Editing a nanobody against a Pseudomonas response regulator

Target, a response regulator from Pseudomonas (possibly one domain of it): MREFDAVTGVPLATEPARLKVLIAEDDELLRWIAEEVVEQLGLGVVSFECADEAITYMRANPDEVSMVVTDYIMPGELDGWEFAKQVCRKWPEVPVILTTGSAGESEGNIRFLQKPWQIGELTDLIRSAVAAIQRRQQR

Starting nanobody, numbered sequentially along the chain rather than by an antibody scheme: QVQLVESGGGLVQAGGSLRLSCAASGFVDGFFIHAWYRQAPGKEREWVAAILTVLASTKYADSVKGRFTISRDNAKNTVYLQMNSLKPEDTAVYYCYVELRHDYWGQGTQVTVSA

Predicted structure:
Amino acid sequence: MREFDAVTGVPLATEPARLKVLIAEDDELLRWIAEEVVEQLGLGVVSFECADEAITYMRANPDEVSMVVTDYIMPGELDGWEFAKQVCRKWPEVPVILTTGSAGESEGNIRFLQKPWQIGELTDLIRSAVAAIQRRQQR
Amino acid sequence: QVQLVESGGGLVQAGGSLRLSCAASGFVDGFFIHAWYRQAPGKEREWVAAILTVLASTKYADSVKGRFTISRDNAKNTVYLQMNSLKPEDTAVYYCYVELRHDYWGQGTQVTVSA
């Protein structure tokens, strides 16, 4: 859980900011695996079964999500590709890992991970994104 | 290559118990998932229970929660599924699954629960 100064809204000085990963994945097992990977890396996590709920959360909490992991095909009005594109447009500093059954090309801040993905592959992508975010925050 | 051998399936009356085993060979160390899936006639394969090796975290499908227990013997590279309070709805072929660098599936073991 991330602590904030109630007056200023900034993180408390004595505790480093904990990065939060948003997961959008409709498959219960895959969602759980992704959550466990994020937690093993010491990161905060929030997860949703569809992109519609995920984007609603991000709009309500505009500074809370440090990166997004989303499946391409999910139930709802938004698919994962359209969700990823909206994230890149509205939160350009938030990297997106997009999982798909088809080969895809990276576009902007979207990294593709082809299904079936390995736990190690997801871990490495999240770790790399965290390192890049932390470098930017320390400038 | 990883090879998976399931055992422990069979015929049992409702309310009974079975213990499935899945022995893995050709194994390498690392962070991976062991899971049980099942497939009933005319239905799609569904996951039942999973265990992550490094965290020892477990997860169960709602339909088996409280009745089934997944566990792992690290020394034997063997995963178990203890199935208690079995119901006719649990009748299926049960598959052992390992995700490491690839998806590895066992050949399946039949569990039949009679009324």

All structures and outcomes here were predicted by a model, and none was tested experimentally.

1. The first variant combined the nanobody edits S57Y in CDR2 and D103I in CDR3, and it came out behind the starting design, the initial reference, in the prediction. S57 had donated a hydrogen bond to target E36, while D103 had only grazed target Q118. The model could not place the variant with confidence, so its new contacts were unknown. Tyrosine may have been too long for a spot where a small hydroxyl reached E36, but the two edits could not be separated.

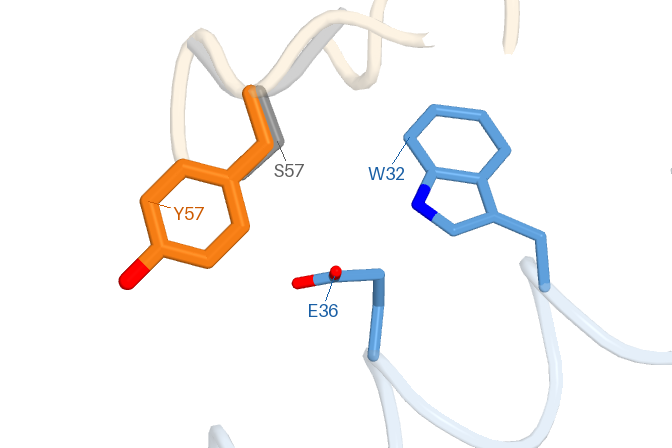
S57Y beside target W32 and E36, with the old side chain in gray, the new one in orange and target residues in blue. Dashes in these pictures mark polar contacts in a single prediction; only those that persist from model to model count as bonds in the text.

2. With F31M and I33R in CDR1 and L55P in CDR2, the nanobody was less likely to bind, by the model. Its F31 had rested on target I119, its I33 on target I33 and I119, and its L55 on target E36 and Q40. Again no reliable pose emerged. Burying a charged arginine against two isoleucines would be costly, and proline could have distorted CDR2, so there was more than one plausible cause.

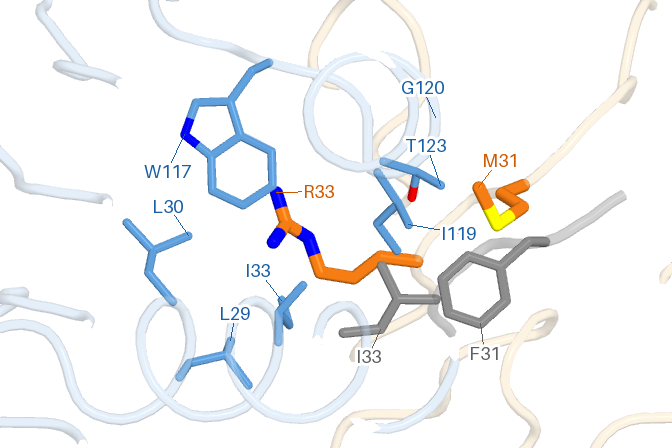
I33R and F31M near target L29, L30, I33, W117 and I119.

3. D29G and I33M in CDR1, together with A56G in CDR2, came out ahead in the prediction. Positions 29 and 56 had no lasting contact with the target before or after. Nanobody I33 had lain against target I33 and I119, and methionine kept only the contact with I33. The contacts therefore did not explain the gain. A flexible, unbranched methionine may have fitted the hydrophobic surface more easily, or the glycines may have relaxed the loops. All three edits entered the reference.

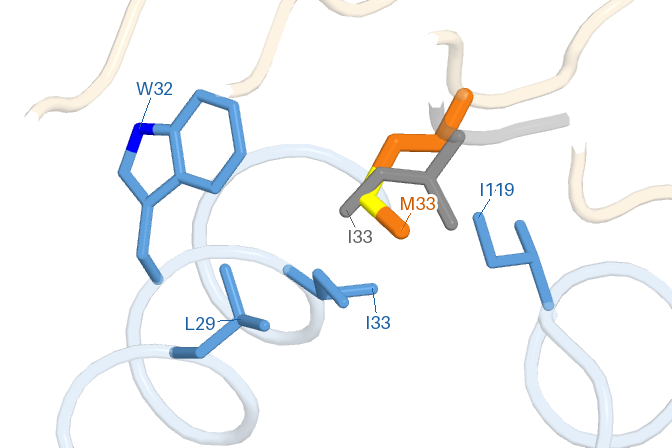
I33M among target L29, W32, I33 and I119.

4. A variant carrying F31P in CDR1, V54A in CDR2 and L100H in CDR3 finished level with the reference in the prediction. Proline gave up the packing of F31 on target V37 and I119. A54 brushed target Q40, where valine had made no regular contact, and position 100 stayed at the fringe of target Q118. The absence of a net penalty suggested that the F31 ring was dispensable here, unless the other edits compensated. None of the edits was kept.

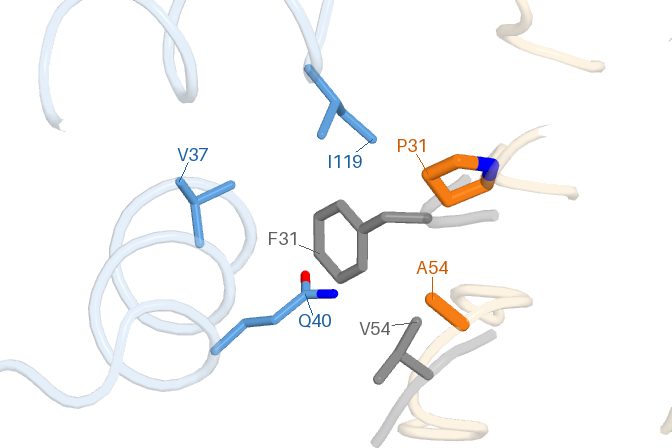
F31P and V54A with target V37, Q40 and I119.

5. L52F and K59G in CDR2, with R101E in CDR3, left the nanobody about as likely to bind, by the model. F52 kept leucine's packing on target W32 and E36 and also reached target I33. Glycine lost the salt bridge from K59 to target E28 and most of its contact with W32, and E101 lost arginine's light touch on target Q118. Elsewhere, nanobody K65 paired with E28, W47 packed on W32, and L55 reached target E39. These gains may have offset the losses, and the reference stayed unchanged.

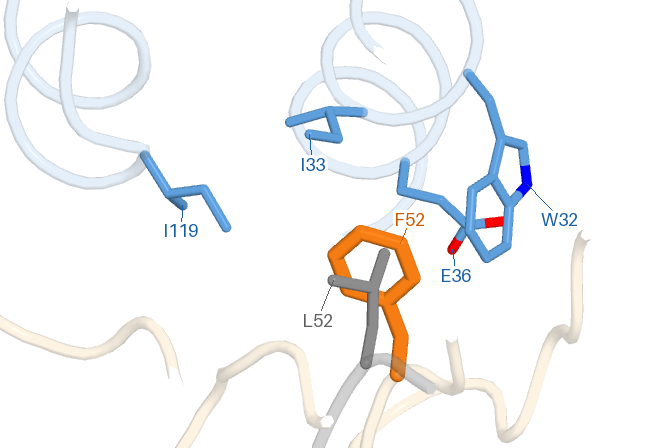
L52F with target W32, I33, E36 and I119.

6. F32T in CDR1 and L55Y in CDR2 put the next variant far ahead in the prediction. Nanobody F32 had made no stable contact, whereas T32 packed on target I119, which the neighboring F31 no longer did. Y55 kept leucine's contacts with target E36 and Q40 and added V37. Tyrosine plausibly suited this stretch of helix because its ring could cover a hydrophobic valine while its hydroxyl tolerated polar neighbors. Neither edit was tried alone, so the credit belonged to the pair, and both were carried forward.

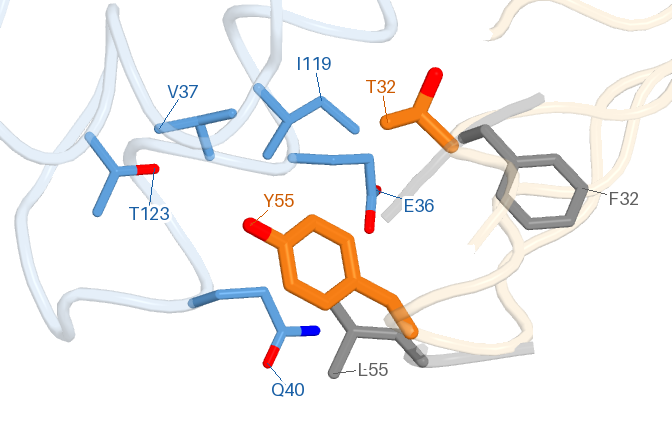
L55Y and F32T near target E36, V37, Q40 and I119, with the old binder overlaid on the new pose.

7. The model judged a variant with T32V in CDR1, K59L in CDR2 and L100T in CDR3 less likely to bind. V32 lost threonine's contact with target I119, although nanobody F31 returned to that residue. L59 still lay on target W32 but lost both the packing and the salt bridge with target E28. T100 only skimmed target P116 and Q118. Leaving E28 without a replacement partner, such as K65 had provided in variant 5, may have contributed, as may the change at position 32. The edits were dropped.

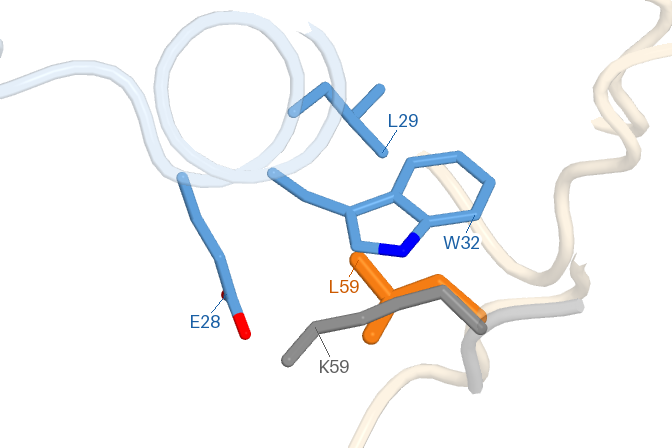
K59L beside target E28, L29 and W32.

8. Two conservative edits, T58S in CDR2 and R101K in CDR3, made no appreciable difference to the prediction. Serine grazed target W32 just as threonine had. R101 had packed on target Q118, while lysine touched P116 and Q118 only lightly, and nanobody S57 lost its packing on target E36. Each edit preserved the chemistry of its position, which may be why the looser contacts were tolerated. The reference was retained.

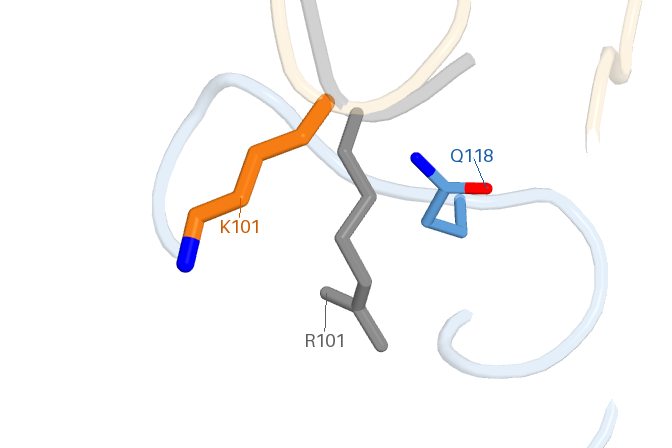
R101K next to target Q118.

9. S57G in CDR2, combined with L100F and R101A in CDR3, fell behind in the prediction. S57 had packed on target W32 and E36 and hydrogen-bonded to E36, and glycine kept only a faint contact with W32. Alanine reduced the packing of R101 on target Q118 to a graze, and F100 engaged Q118 no better than leucine had. Both replacements of S57 had now appeared in variants that fell behind, hinting that its small hydroxyl mattered, though neither was made alone. Nothing was carried forward.

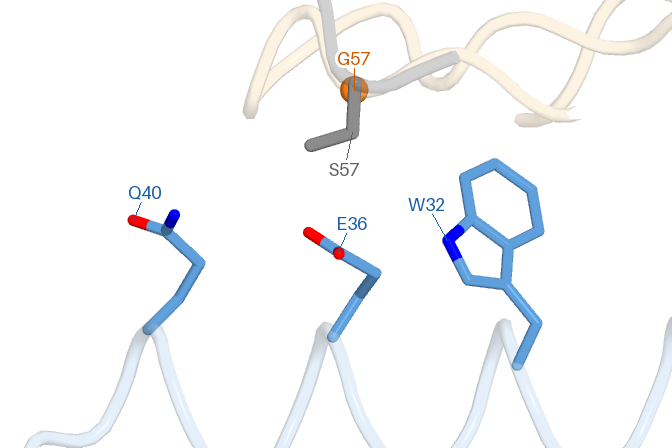
S57G near target W32, E36 and Q40.

10. On its own, the CDR3 edit L100H made the nanobody less likely to bind, by the model. Leucine had been in marginal contact with target Q118, histidine made no persistent contact, and nanobody F31 regained its packing on target I119. Such small changes did not readily explain the setback, particularly as the same edit had been part of level variant 4. Leucine stayed.

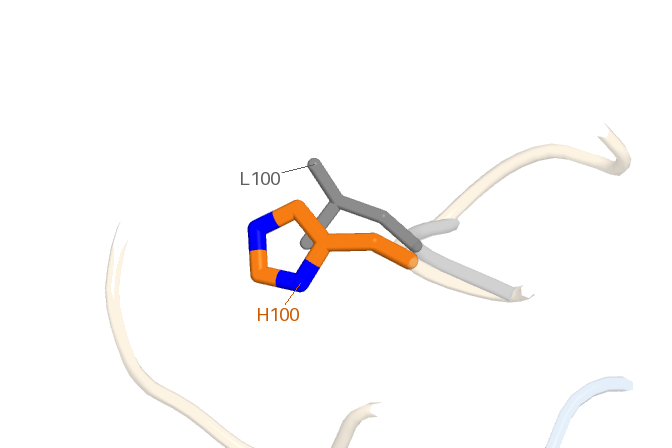
L100H, with the old binder overlaid on the new pose and no target residue close enough to be drawn.

11. The single CDR3 edit E99L moved the design ahead in the prediction. In the reference, glutamate had only brushed target W117 and Q118, and leucine instead lightly touched target L30 and I33. Other nanobody residues gained contacts: F31 packed on target I119, M33 packed on W32, and W47 hydrogen-bonded to E28. Because the new leucine touched so little, the benefit may have come from removing a charge beside a hydrophobic patch and letting the surrounding interface settle. This variant became the reference.

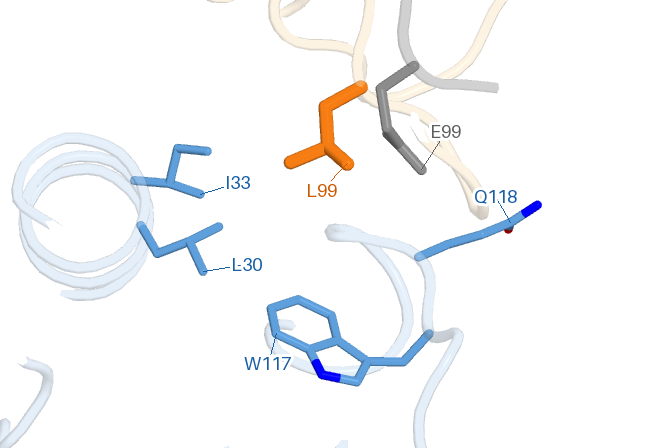
E99L among target L30, I33, W117 and Q118.

12. A50W, alone in CDR2, came out behind in the prediction. Alanine had packed on target W32, and tryptophan extended this to E28 and L29, while nanobody S57 also gained contact with W32. However, nanobody M33 lost its packing on target W32, W47 on L29, and Y55 on E36. The bulky ring seemed to have displaced its neighbors, showing how one residue can touch more of the target while the whole interface suffers. Alanine was kept.

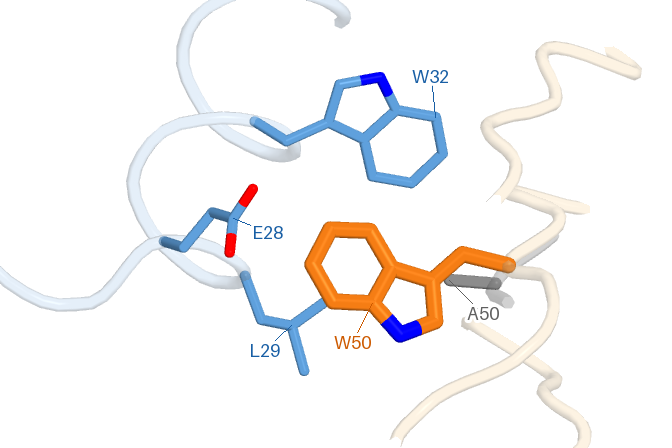
A50W against target E28, L29 and W32.

13. With Y55R in CDR2 and L100I in CDR3, the variant was far less likely to bind, by the model. Arginine formed salt bridges with target E36 and E39 but gave up tyrosine's packing on E36, V37 and Q40. Position 100 remained peripheral, now near target Q118 and I119 rather than W117 and Q118. Nanobody R101 gained a backbone hydrogen bond with Q118, but M33 lost its packing on target W32, S57 its packing on E36, and W47 its hydrogen bond to E28. Salt bridges near the surface compete with water, and these probably could not repay the lost packing, although L100I may have shared the blame. Both edits were discarded.

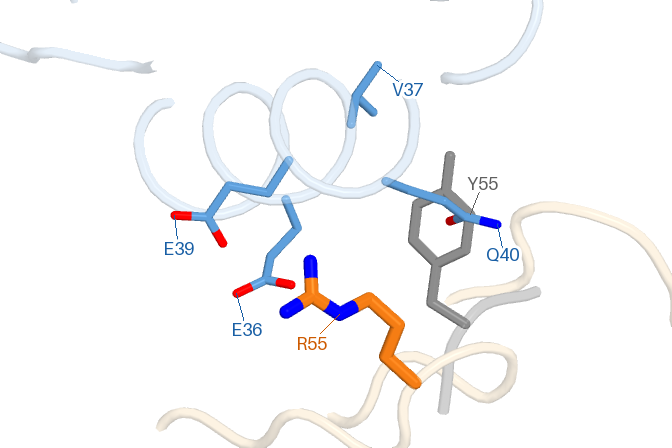
Y55R with target E36, V37, E39 and Q40.

14. The prediction for G30I in CDR1 was about even with the reference. Neither glycine nor isoleucine held a contact with the target, though nanobody L52 picked up packing on target I33. A hydrophobic side chain apparently offered little where it had no target surface to cover, and the edit was not kept.

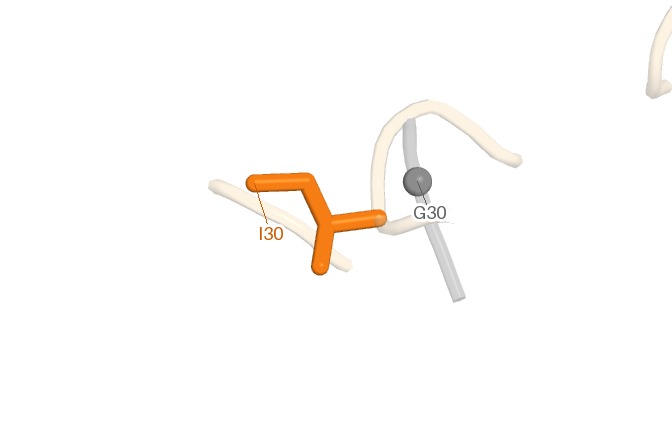
G30I, with no target residue close enough to be drawn.

15. V28T in CDR1, paired with L100H in CDR3, left the nanobody neither more nor less likely to bind, by the model. Position 28 stayed clear of the target. Leucine had grazed target W117 and Q118, and histidine grazed only Q118. Nanobody T32 and L52 gained packing on target I33, and Y55 reached target I119 as F31 left it. This reshuffling brought no net advantage, so the reference stood.

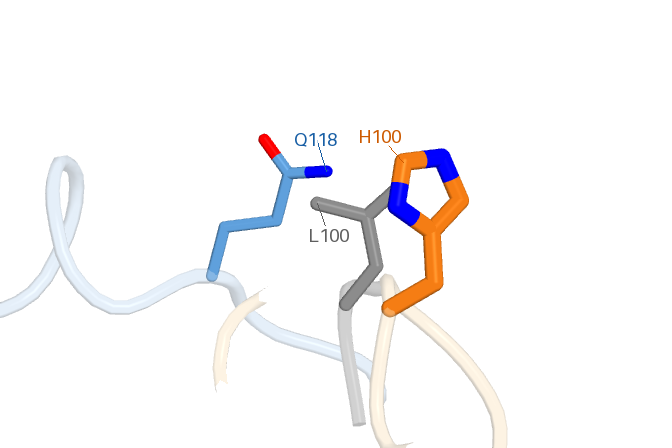
L100H near target Q118.

16. Together, F31I in CDR1, Y55A in CDR2 and R101K in CDR3 trailed the reference in the prediction. I31 lost the packing on target I119, and A55 kept only a slight touch on target Q40 from tyrosine's three partners. Lysine preserved arginine's packing on target P116 and Q118 and its salt bridge with E121, but not its hydrogen bond to the P116 backbone. Nanobody W47 also lost its hydrogen bond to target E28, and S57 its packing on E36. Since F31P and R101K had each appeared in level variants, losing the tyrosine was the likeliest cause, though it was not isolated. The edits were set aside.

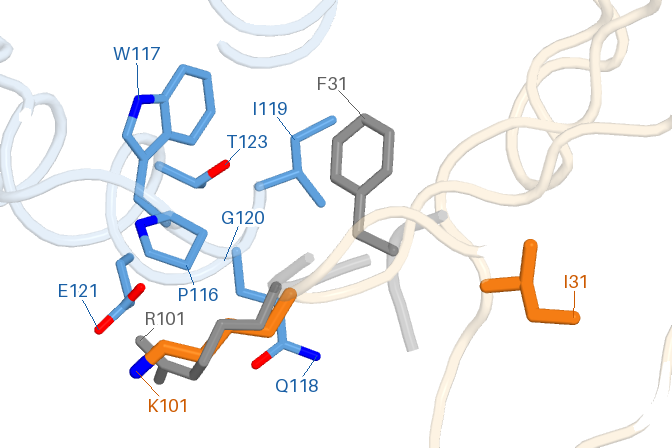
R101K and F31I near target P116, Q118, I119 and E121.

17. L100H in CDR3, tried alone on the reference that now carried E99L, came out level in the prediction. Histidine hydrogen-bonded to target Q118, where leucine had merely skimmed W117 and Q118, and nanobody L52 gained packing on target I33. The new bond may have done little more than replace one with water. The contrast with variant 10 suggested that an edit's effect can depend on the sequence around it. The edit was not adopted.

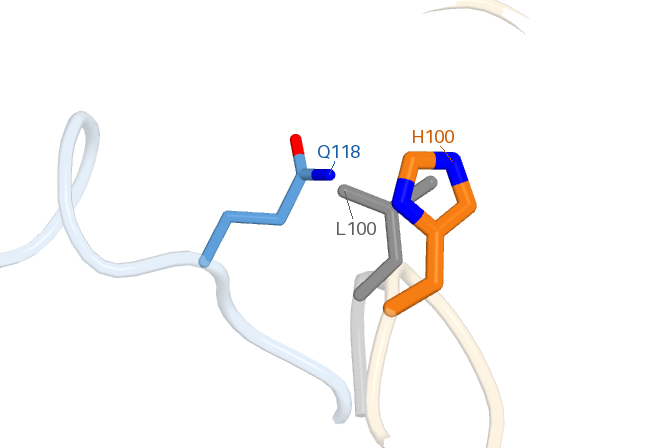
L100H beside target Q118.

The best design overall was variant 11, which carried D29G, F32T, I33M, L55Y, A56G and E99L. It came out far ahead of the starting nanobody in the prediction, and the model was moderately confident of its interface.

Final nanobody: QVQLVESGGGLVQAGGSLRLSCAASGFVGGFTMHAWYRQAPGKEREWVAAILTVYGSTKYADSVKGRFTISRDNAKNTVYLQMNSLKPEDTAVYYCYVLLRHDYWGQGTQVTVSA

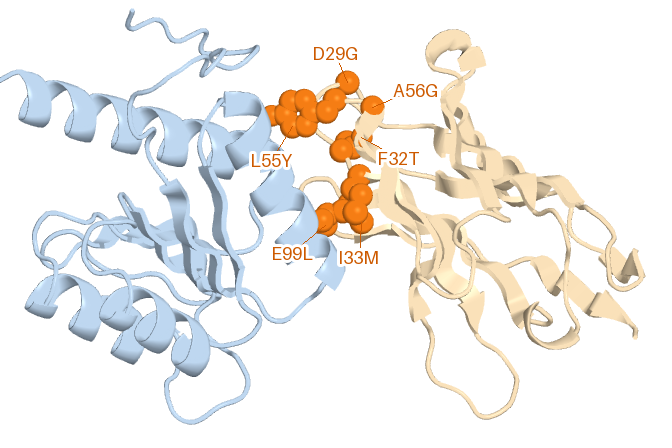
The final complex, with the target in pale blue, the binder in pale orange and the side chains that differ from the start as orange spheres.

On this target, the predictions favored close packing along the helical surface from E28 to Q40. Nanobody M33 covered target L29, W32 and I33, framework Y37 and W47 met L29, and A50, L52 and K59 lay against W32. The preferred side chains were flexible and hydrophobic at position 33, small at 50, and uncharged and hydrophobic at 99. Position 55 did best with tyrosine spanning target E36, V37 and Q40, introduced together with threonine at 32. Of these preferences, only those at 50 and 99 rested on single edits.

Polar contacts completed the modelled interface. Nanobody S57 hydrogen-bonded to target E36, W47 did so to E28, and a long, basic side chain at 101 reached P116, Q118 and E121. F31 covered target I119 but appeared replaceable, and edits at nanobody positions 28, 30 and 100 brought no predicted gain. The predictions argued against bulk at position 50 and, less directly, against placing charge on the hydrophobic patch, replacing the serine at 57, or trading the ring at 55 for a tiny side chain or for salt bridges.